Antibody Fv design against an immunity 53 family protein

The target was an immunity 53 family protein from Chitinophagaceae, possibly a single domain of it.

Target sequence: MISWIEQWFFENCDGYWEHENSISIQTSDNPGWIVEIDLSNTQLQDLSIPYSVIEISDRDWIGYSVVNKKFTGVGDIFKLEKIIELFKTLVDKYTGFQ

Starting heavy chain (HC) and light chain (LC), each numbered sequentially: VH: EVQLQQSGPELVKPGASVKMSCKASGYSFTSAPMHWVKQKPGQGLEWIGYITPYYGTTKYNEKFKGKATLTSDKSSSTAYMELSSLTSEDSAVYYCARGNHMRYWGQGTLVTVSA VL: DIVMTQSPATLSVTPGDRVSLSCRASQSIFRRLHWYRQKSHESPRLLIKYANIRISGIPSRFSGSGSGSDFTLSINSVEPEDVGVYYCQNSYEDPRTFGSGTKLEIK

Co-folded model of the target and the binder:
């Protein structure tokens, strides 16, 4: 997953876009992860997906949205890779990347 | 802010080789690929290939394999293209263009192959 | 190789006209289609990336649409400065390929 997100980011780099767009990965108080990926000026910029979450327990949950040209993924401590996989699924479905 | 400055025009004889340059400034040279594009006088655009300066890898349009050789020098932020075994079919303007969408273009290098 | 077919080859218009330039790919390329304008004696300039994303600094009268194999560049009110040759370009697979261009000129 790490090399995949690197290649996706590289694909979008043109000498301008990468200075106005970012990927952030942060921990949350739950505890868990928050992943934010700016989609402005990418093939996904018009995608809109309302927030949804699947919560099996306090220690087993994952959610995401695509709103205002931003992917936001959230999940428990063991969901970082799964959040990136969710993003990859969206990219594969809507852009033909890789 | 990204600027691409290409080397000056070349007048060369058939059978010779020519090496042209494309110097990048503004942002990191290695953060995006450098593409090369051919345009014969009064004609359209034809993709030659790219080089990724960070990894040094190249990819060529099959039509230009053996004709064009792409290299780069990270320390001078310069990409190079060498054309070998020149014929009149190689007379064209050659552009460098930066990024996967070719957002920034050099001014072009005119190559004239004349007997 | 993916063949990019542009039409018309030449388009003569009056300032203020709305125009549409067509680009068709020989197979689906999703939205990996870019539009460039080349003015006489200049290098090409990127106008639209990914079919419909206008580049910063390009006037709002330019817009792109389409996905899959059929794409359109629209200029909703042509100005004299818009004269030039317009190229579409496939970036879905290598080799990258350009259409033959549409020349836009003022009557």
């Amino acid at each position: 997953m790490i090399s995949w997100i690197e290649q996706w980011f590289f694909e979008n780099c043109d000498g301008y876009w990468e200075h106005e767009n970012s990927i952030s990965i942060q921990t949350s108080d739950n505890p868990g992860w928050i992943v934010e990926i700016d989609l402005s000026n990418t093939q996904l910029q018009d995608l809109s997906i309302p927030y949804s979450v699947i919560e099996i327990s306090d220690r087993d949950w994952i959610g995401y949205s695509v709103v205002n040209k931003k992917f936001t993924g959230v999940g428990d401590i063991f969901k970082l890779e799964k959040i990136i996989e969710l993003f990859k699924t969206l990219v594969d479905k809507y852009t033909g990347f890789q | 802010e990204v600027q691409l400055q290409q080397s000056g025009p070349e007048l060369v004889k058939p059978g010779a080789s020519v090496k042209m340059s494309c110097k990048a400034s503004g942002y990191s040279f290695t953060s995006a690929p450098m593409h090369w594009v051919k345009q014969k006088p009064g004609q359209g655009l034809e993709w030659i290939g790219y080089i990724t300066p960070y990894y040094g890898t190249t990819k060529y349009n099959e039509k230009f394999k053996g004709k064009a050789t792409l290299t780069s020098d990270k320390s001078s932020s310069t990409a190079y293209m060498e054309l070998s075994s020149l014929t009149s079919e190689d007379s064209a303007v050659y552009y460098c263009a930066r990024g996967n969408h070719m957002r920034y273009w050099g001014q072009g290098t005119l190559v004239t192959v004349s007997a | 190789d993916i063949v990019m077919t542009q039409s018309p080859a030449t388009l003569s218009v009056t300032p203020g006209d709305r125009v549409s330039l067509s680009c068709r790919a020989s197979q689906s390329i999703f939205r990996r289609l870019h539009w460039y304008r080349q003015k006489s004696h200049e290098s090409p300039r990127l106008l639209i990336k990914y079919a419909n994303i206008r580049i910063s600094g390009i006037p709002s009268r330019f817009s792109g649409s389409g996905s899959g194999s059929d794409f359109t560049l629209s200029i909703n009110s042509v100005e004299p400065e818009d004269v030039g040759v317009y190229y579409c370009q496939n970036s879905y697979e290598d080799p990258r390929t350009f259409g033959s261009g549409t020349k836009l000129e003022i009557k």

All structures and effects described here were computed, and none rests on a binding measurement.

In round 1, LC Y50→R in CDR-L2 was a predicted loss against the starting design, the first incumbent. It traded an aromatic ring for a flexible positive charge, but neither version had a reliably modelled complex, so no contact explained the result.

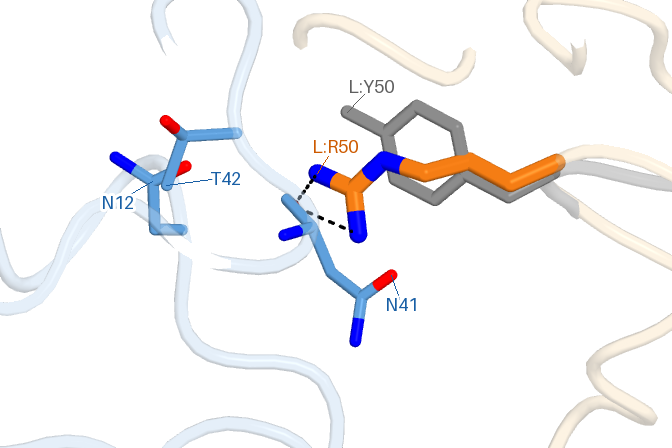
LC Y50→R near target N12, N41 and T42, with the old binder laid onto the new pose, the old side chain gray, the new one orange and target residues blue. These views use one predicted model apiece and draw its polar contacts as dashes; the text follows the consensus of the predictions, so the two can differ.

Round 2 combined HC P33→V in CDR-H1 with HC R103→Y in CDR-H3 and scored below the incumbent. The pair removed a backbone constraint and a charge. Placement on the target remained uncertain, and the two effects could not be separated.

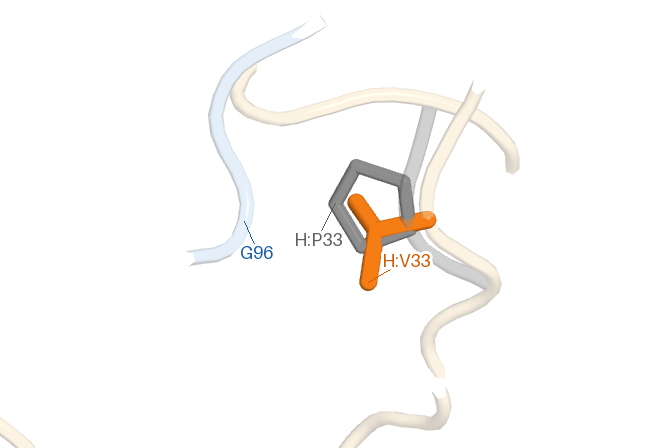
HC P33→V near target G96, with the old binder laid onto the new pose.

With LC N52→Y in round 3, predicted binding was essentially unchanged. A larger, aromatic side chain in CDR-L2 did not settle the binding mode, and the starting design stayed.

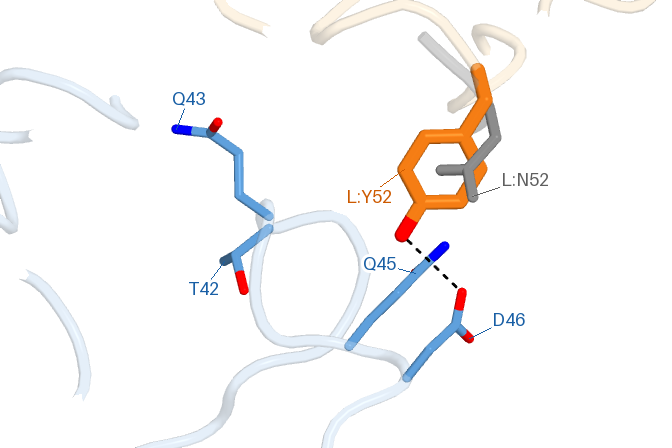
LC N52→Y with target T42, Q43, Q45 and D46.

Round 4 tried LC I53→N, also in CDR-L2, which was computed to be unfavorable. Losing hydrophobic surface may have mattered, though there was no trustworthy pose in which to check.

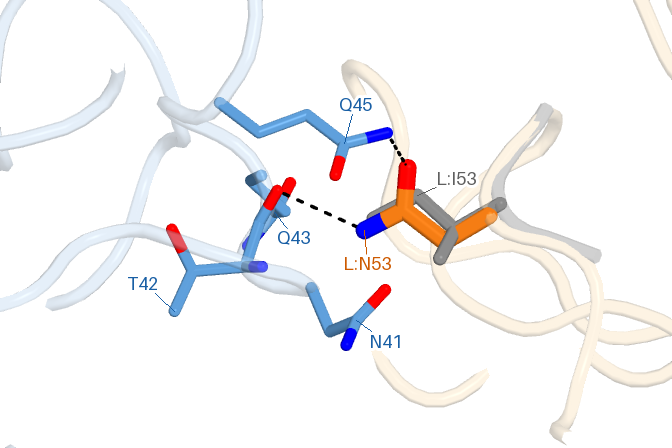
LC I53→N with target N41, T42, Q43 and Q45.

LC S56→W, in round 5, was predicted to be harmful. It put a bulky indole in place of a small polar group in CDR-L2, and the still unresolved interface offered no explanation.

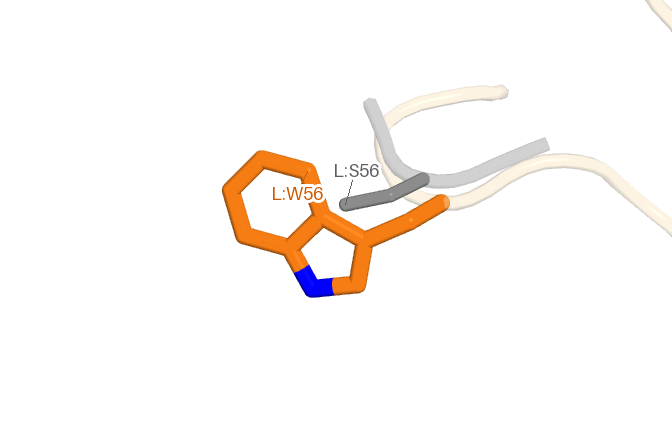
LC S56→W, with the old binder laid onto the new pose and no target residue near enough to draw.

In round 6, HC G99→A in CDR-H3 brought a large predicted gain and became the incumbent. The complex could now be modelled with confidence, with HC A99 resting against D14 in a target loop. Alanine adds only a methyl group but allows fewer backbone conformations than glycine, so it may have both supplied a snug contact and steadied CDR-H3.

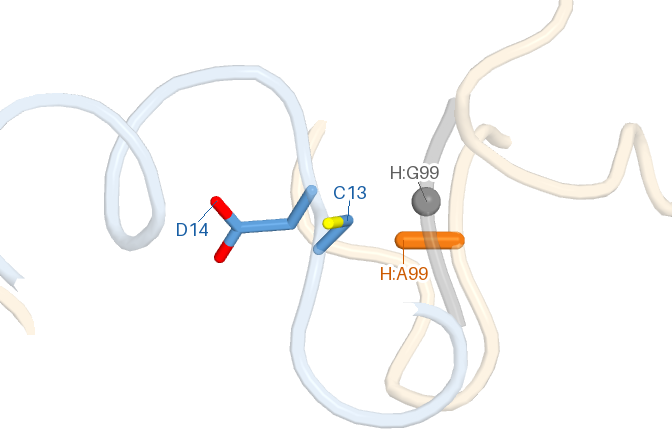
HC G99→A with target C13 and D14.

Round 7 paired HC R103→W with LC F30→Y in CDR-L1 and scored far below the incumbent. HC R103 had formed a salt bridge with target D14 and lain against D14 and Y16, while LC F30 had rested on target T95 and G96. The variant no longer had a dependable pose. Tryptophan cannot replace the charge pairing, and tyrosine adds a hydroxyl that needs room and a partner, so either could have been responsible.

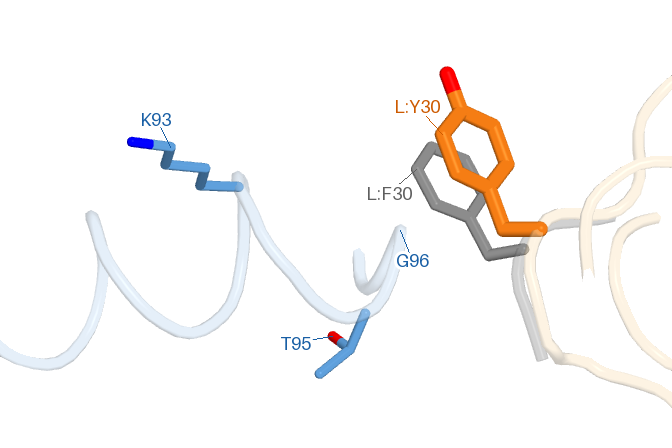
LC F30→Y near target K93, T95 and G96, with the variant laid onto the earlier design's pose.

HC H101→Y in CDR-H3, tested in round 8, was predicted to be harmless but no advance, and was not adopted. Histidine already hydrogen-bonded to target D14 and packed against it. Tyrosine did both and also reached the backbone of target N12, an extra hydrogen bond that made no evident difference.

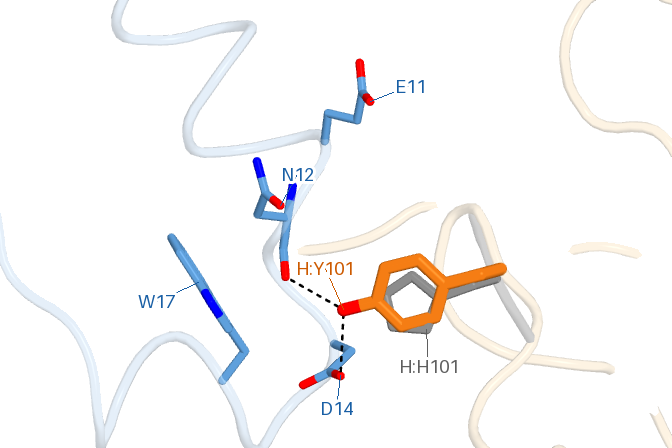
HC H101→Y with target E11, N12, D14 and W17.

Round 9 combined HC H101→Y with LC R31→N in CDR-L1, and predicted binding was improved, so both were carried forward. HC Y101 made the same contacts as in round 8. LC R31 had only grazed target Q43 and D46, and asparagine grazed Q43 alone. Elsewhere, HC N100 gained a hydrogen bond to the backbone of target E11, LC F30 reached target Y94, and LC R32 exchanged a hydrogen bond to the target's T95 backbone for one to Q43.

Since tyrosine alone had been neutral, the comparison pointed to LC R31→N, at least alongside HC Y101. A shorter, uncharged residue may have let its neighbors settle more favorably.

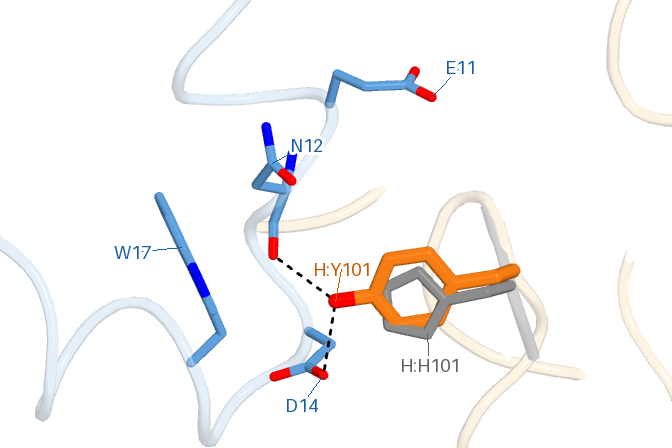
HC H101→Y with target E11, N12, D14 and W17.

In round 10, HC S31→R in CDR-H1 caused a large predicted loss. Serine had sat in light contact with target F10, C13 and E18, and with arginine the pose became unreliable. The nearby glutamate might have seemed a natural partner for a positive charge, but the long side chain probably did not fit.

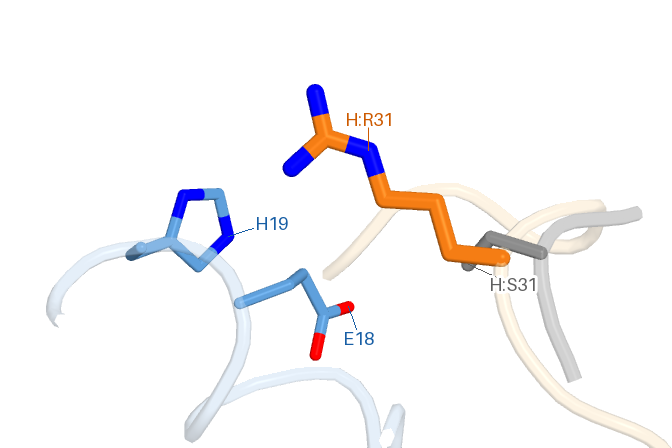
HC S31→R with target E18 and H19.

Round 11 made HC Y101→N together with LC F30→Y, a pair computed to be strongly unfavorable. The incumbent had held target D14 and the N12 backbone through HC Y101, and target Y94, T95 and G96 through LC F30. The variant could not be placed with confidence. Asparagine lacks the ring shared by histidine and tyrosine, which may have mattered. However, LC F30→Y had also featured in the large loss of round 7 and was never tested alone, so the cause stayed open.

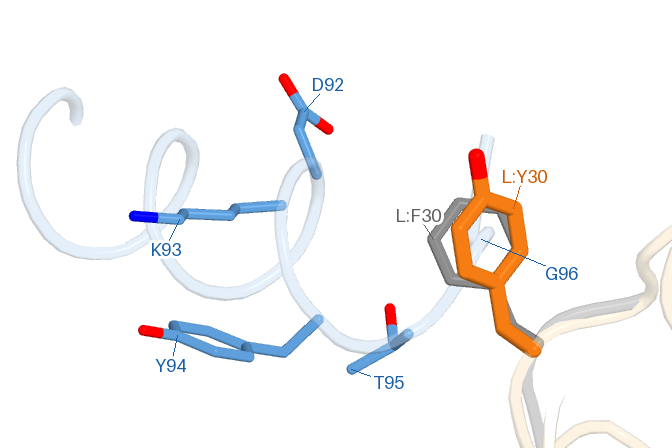
LC F30→Y near target D92, K93, Y94, T95 and G96, with the variant laid onto the earlier design's pose.

Predicted binding was reduced in round 12, which joined LC R32→H in CDR-L1 to LC Y92→M in CDR-L3. Histidine kept the hydrogen bond to target Q43 and added one to the T95 backbone, but lost arginine's salt bridge with E11. Packing by the two positions moved from target T95 and G96 to F97. LC Y50 also lost its hydrogen bond to target E11, while HC V2 gained contact with target G15 and LC N31 bonded to Q43. The weaker hold on E11 was a plausible cause, though neither mutation was isolated.

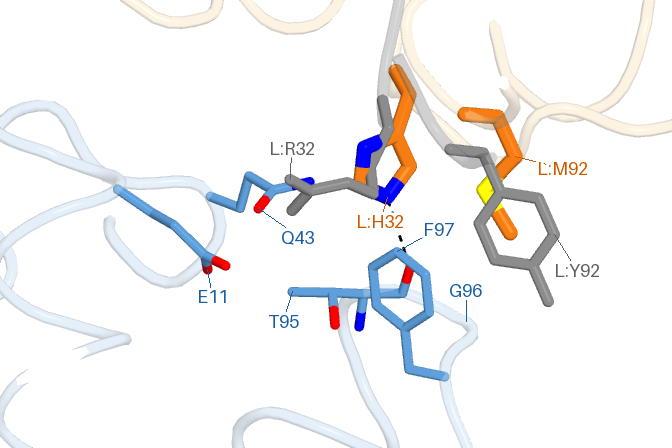
LC R32→H and LC Y92→M with target E11, Q43, T95, G96 and F97.

HC R98→L, at the base of CDR-H3, scored far above the incumbent in round 13 and replaced it. Arginine had only brushed target D14 and G15, without forming a salt bridge, and leucine merely brushed D14. The larger changes lay elsewhere. HC V2 came against target G15, HC S31 hydrogen-bonded to target E18, and LC R32 regained its bond to the T95 backbone, while LC S56 lost contact with target Y16. Replacing a long, charged side chain with a compact hydrophobic one probably let the Fv seat better.

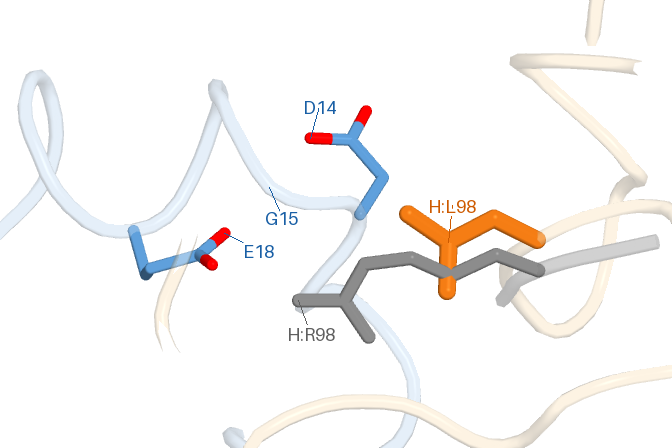
HC R98→L with target D14, G15 and E18.

Round 14 tested HC R103→Y by itself, and it was predicted to be harmful. Tyrosine still lay against target D14 but gave up the salt bridge and the contact with Y16, and LC R32 lost its bond to the T95 backbone. This suggested that bulk could not stand in for positive charge here, consistent with the losses in rounds 2 and 7.

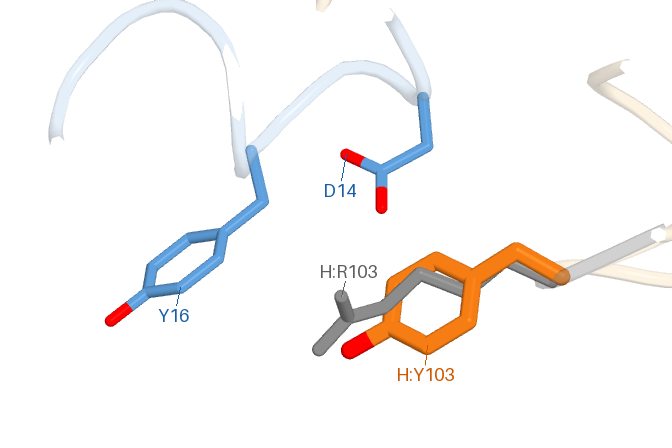
HC R103→Y with target D14 and Y16.

In round 15, LC Y50→W left predicted binding about the same, and the incumbent stayed. Tyrosine had hydrogen-bonded to target E11 and rested on Q43. Tryptophan lacked that bond but spread across E11, T42 and Q43, so broader packing may have offset the lost polar contact.

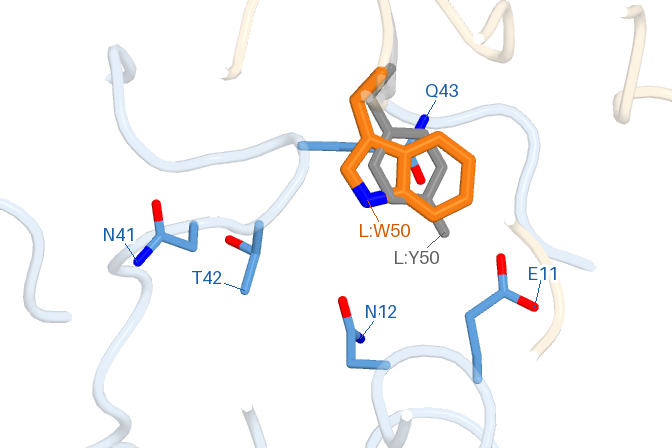
LC Y50→W with target E11, N12, N41, T42 and Q43.

The best design was that of round 13, carrying HC R98→L, HC G99→A, HC H101→Y and LC R31→N. It scored far above the start and had a confidently predicted interface.

Final sequences: VH: EVQLQQSGPELVKPGASVKMSCKASGYSFTSAPMHWVKQKPGQGLEWIGYITPYYGTTKYNEKFKGKATLTSDKSSSTAYMELSSLTSEDSAVYYCALANYMRYWGQGTLVTVSA VL: DIVMTQSPATLSVTPGDRVSLSCRASQSIFNRLHWYRQKSHESPRLLIKYANIRISGIPSRFSGSGSGSDFTLSINSVEPEDVGVYYCQNSYEDPRTFGSGTKLEIK

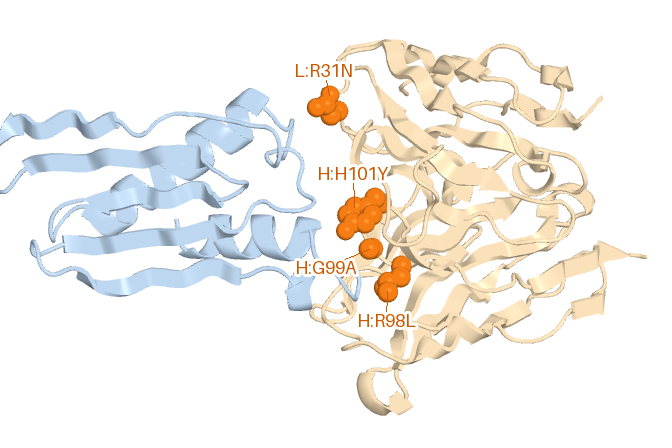
The whole final complex, with the target pale blue, the binder pale orange and side chains that differ from the start as orange spheres.

Overall, the predictions favored a binder that engaged two acidic target residues. D14 was held by CDR-H3, through a small alanine at HC 99, a hydrogen-bonding ring at HC 101 and an arginine at HC 103. E11 was held by a salt bridge from LC R32 and hydrogen bonds from HC N100 and LC Y50, although tryptophan served about as well at LC 50.

Around this core, LC F30 and Y92 covered the target's Y94–G96 stretch, and LC K49 and a hydrophobic LC I53 met the loop from N41 to Q45. HC P33 and T52 lay against target F10, HC V2 and Y27 against G15, and a small polar HC S31 bonded to E18. Several of these supporting positions were never varied alone.

The predictions also favored shorter, uncharged residues where arginine had barely reached the target, namely leucine at HC 98 and asparagine at LC 31. They argued against glycine at HC 99, arginine at HC 31 or LC 50, asparagine at LC 53, tryptophan at LC 56 and aromatic replacements for HC R103, and left tyrosine at LC 30 suspect. Positive charge appeared most useful where it formed a salt bridge with target D14 or E11.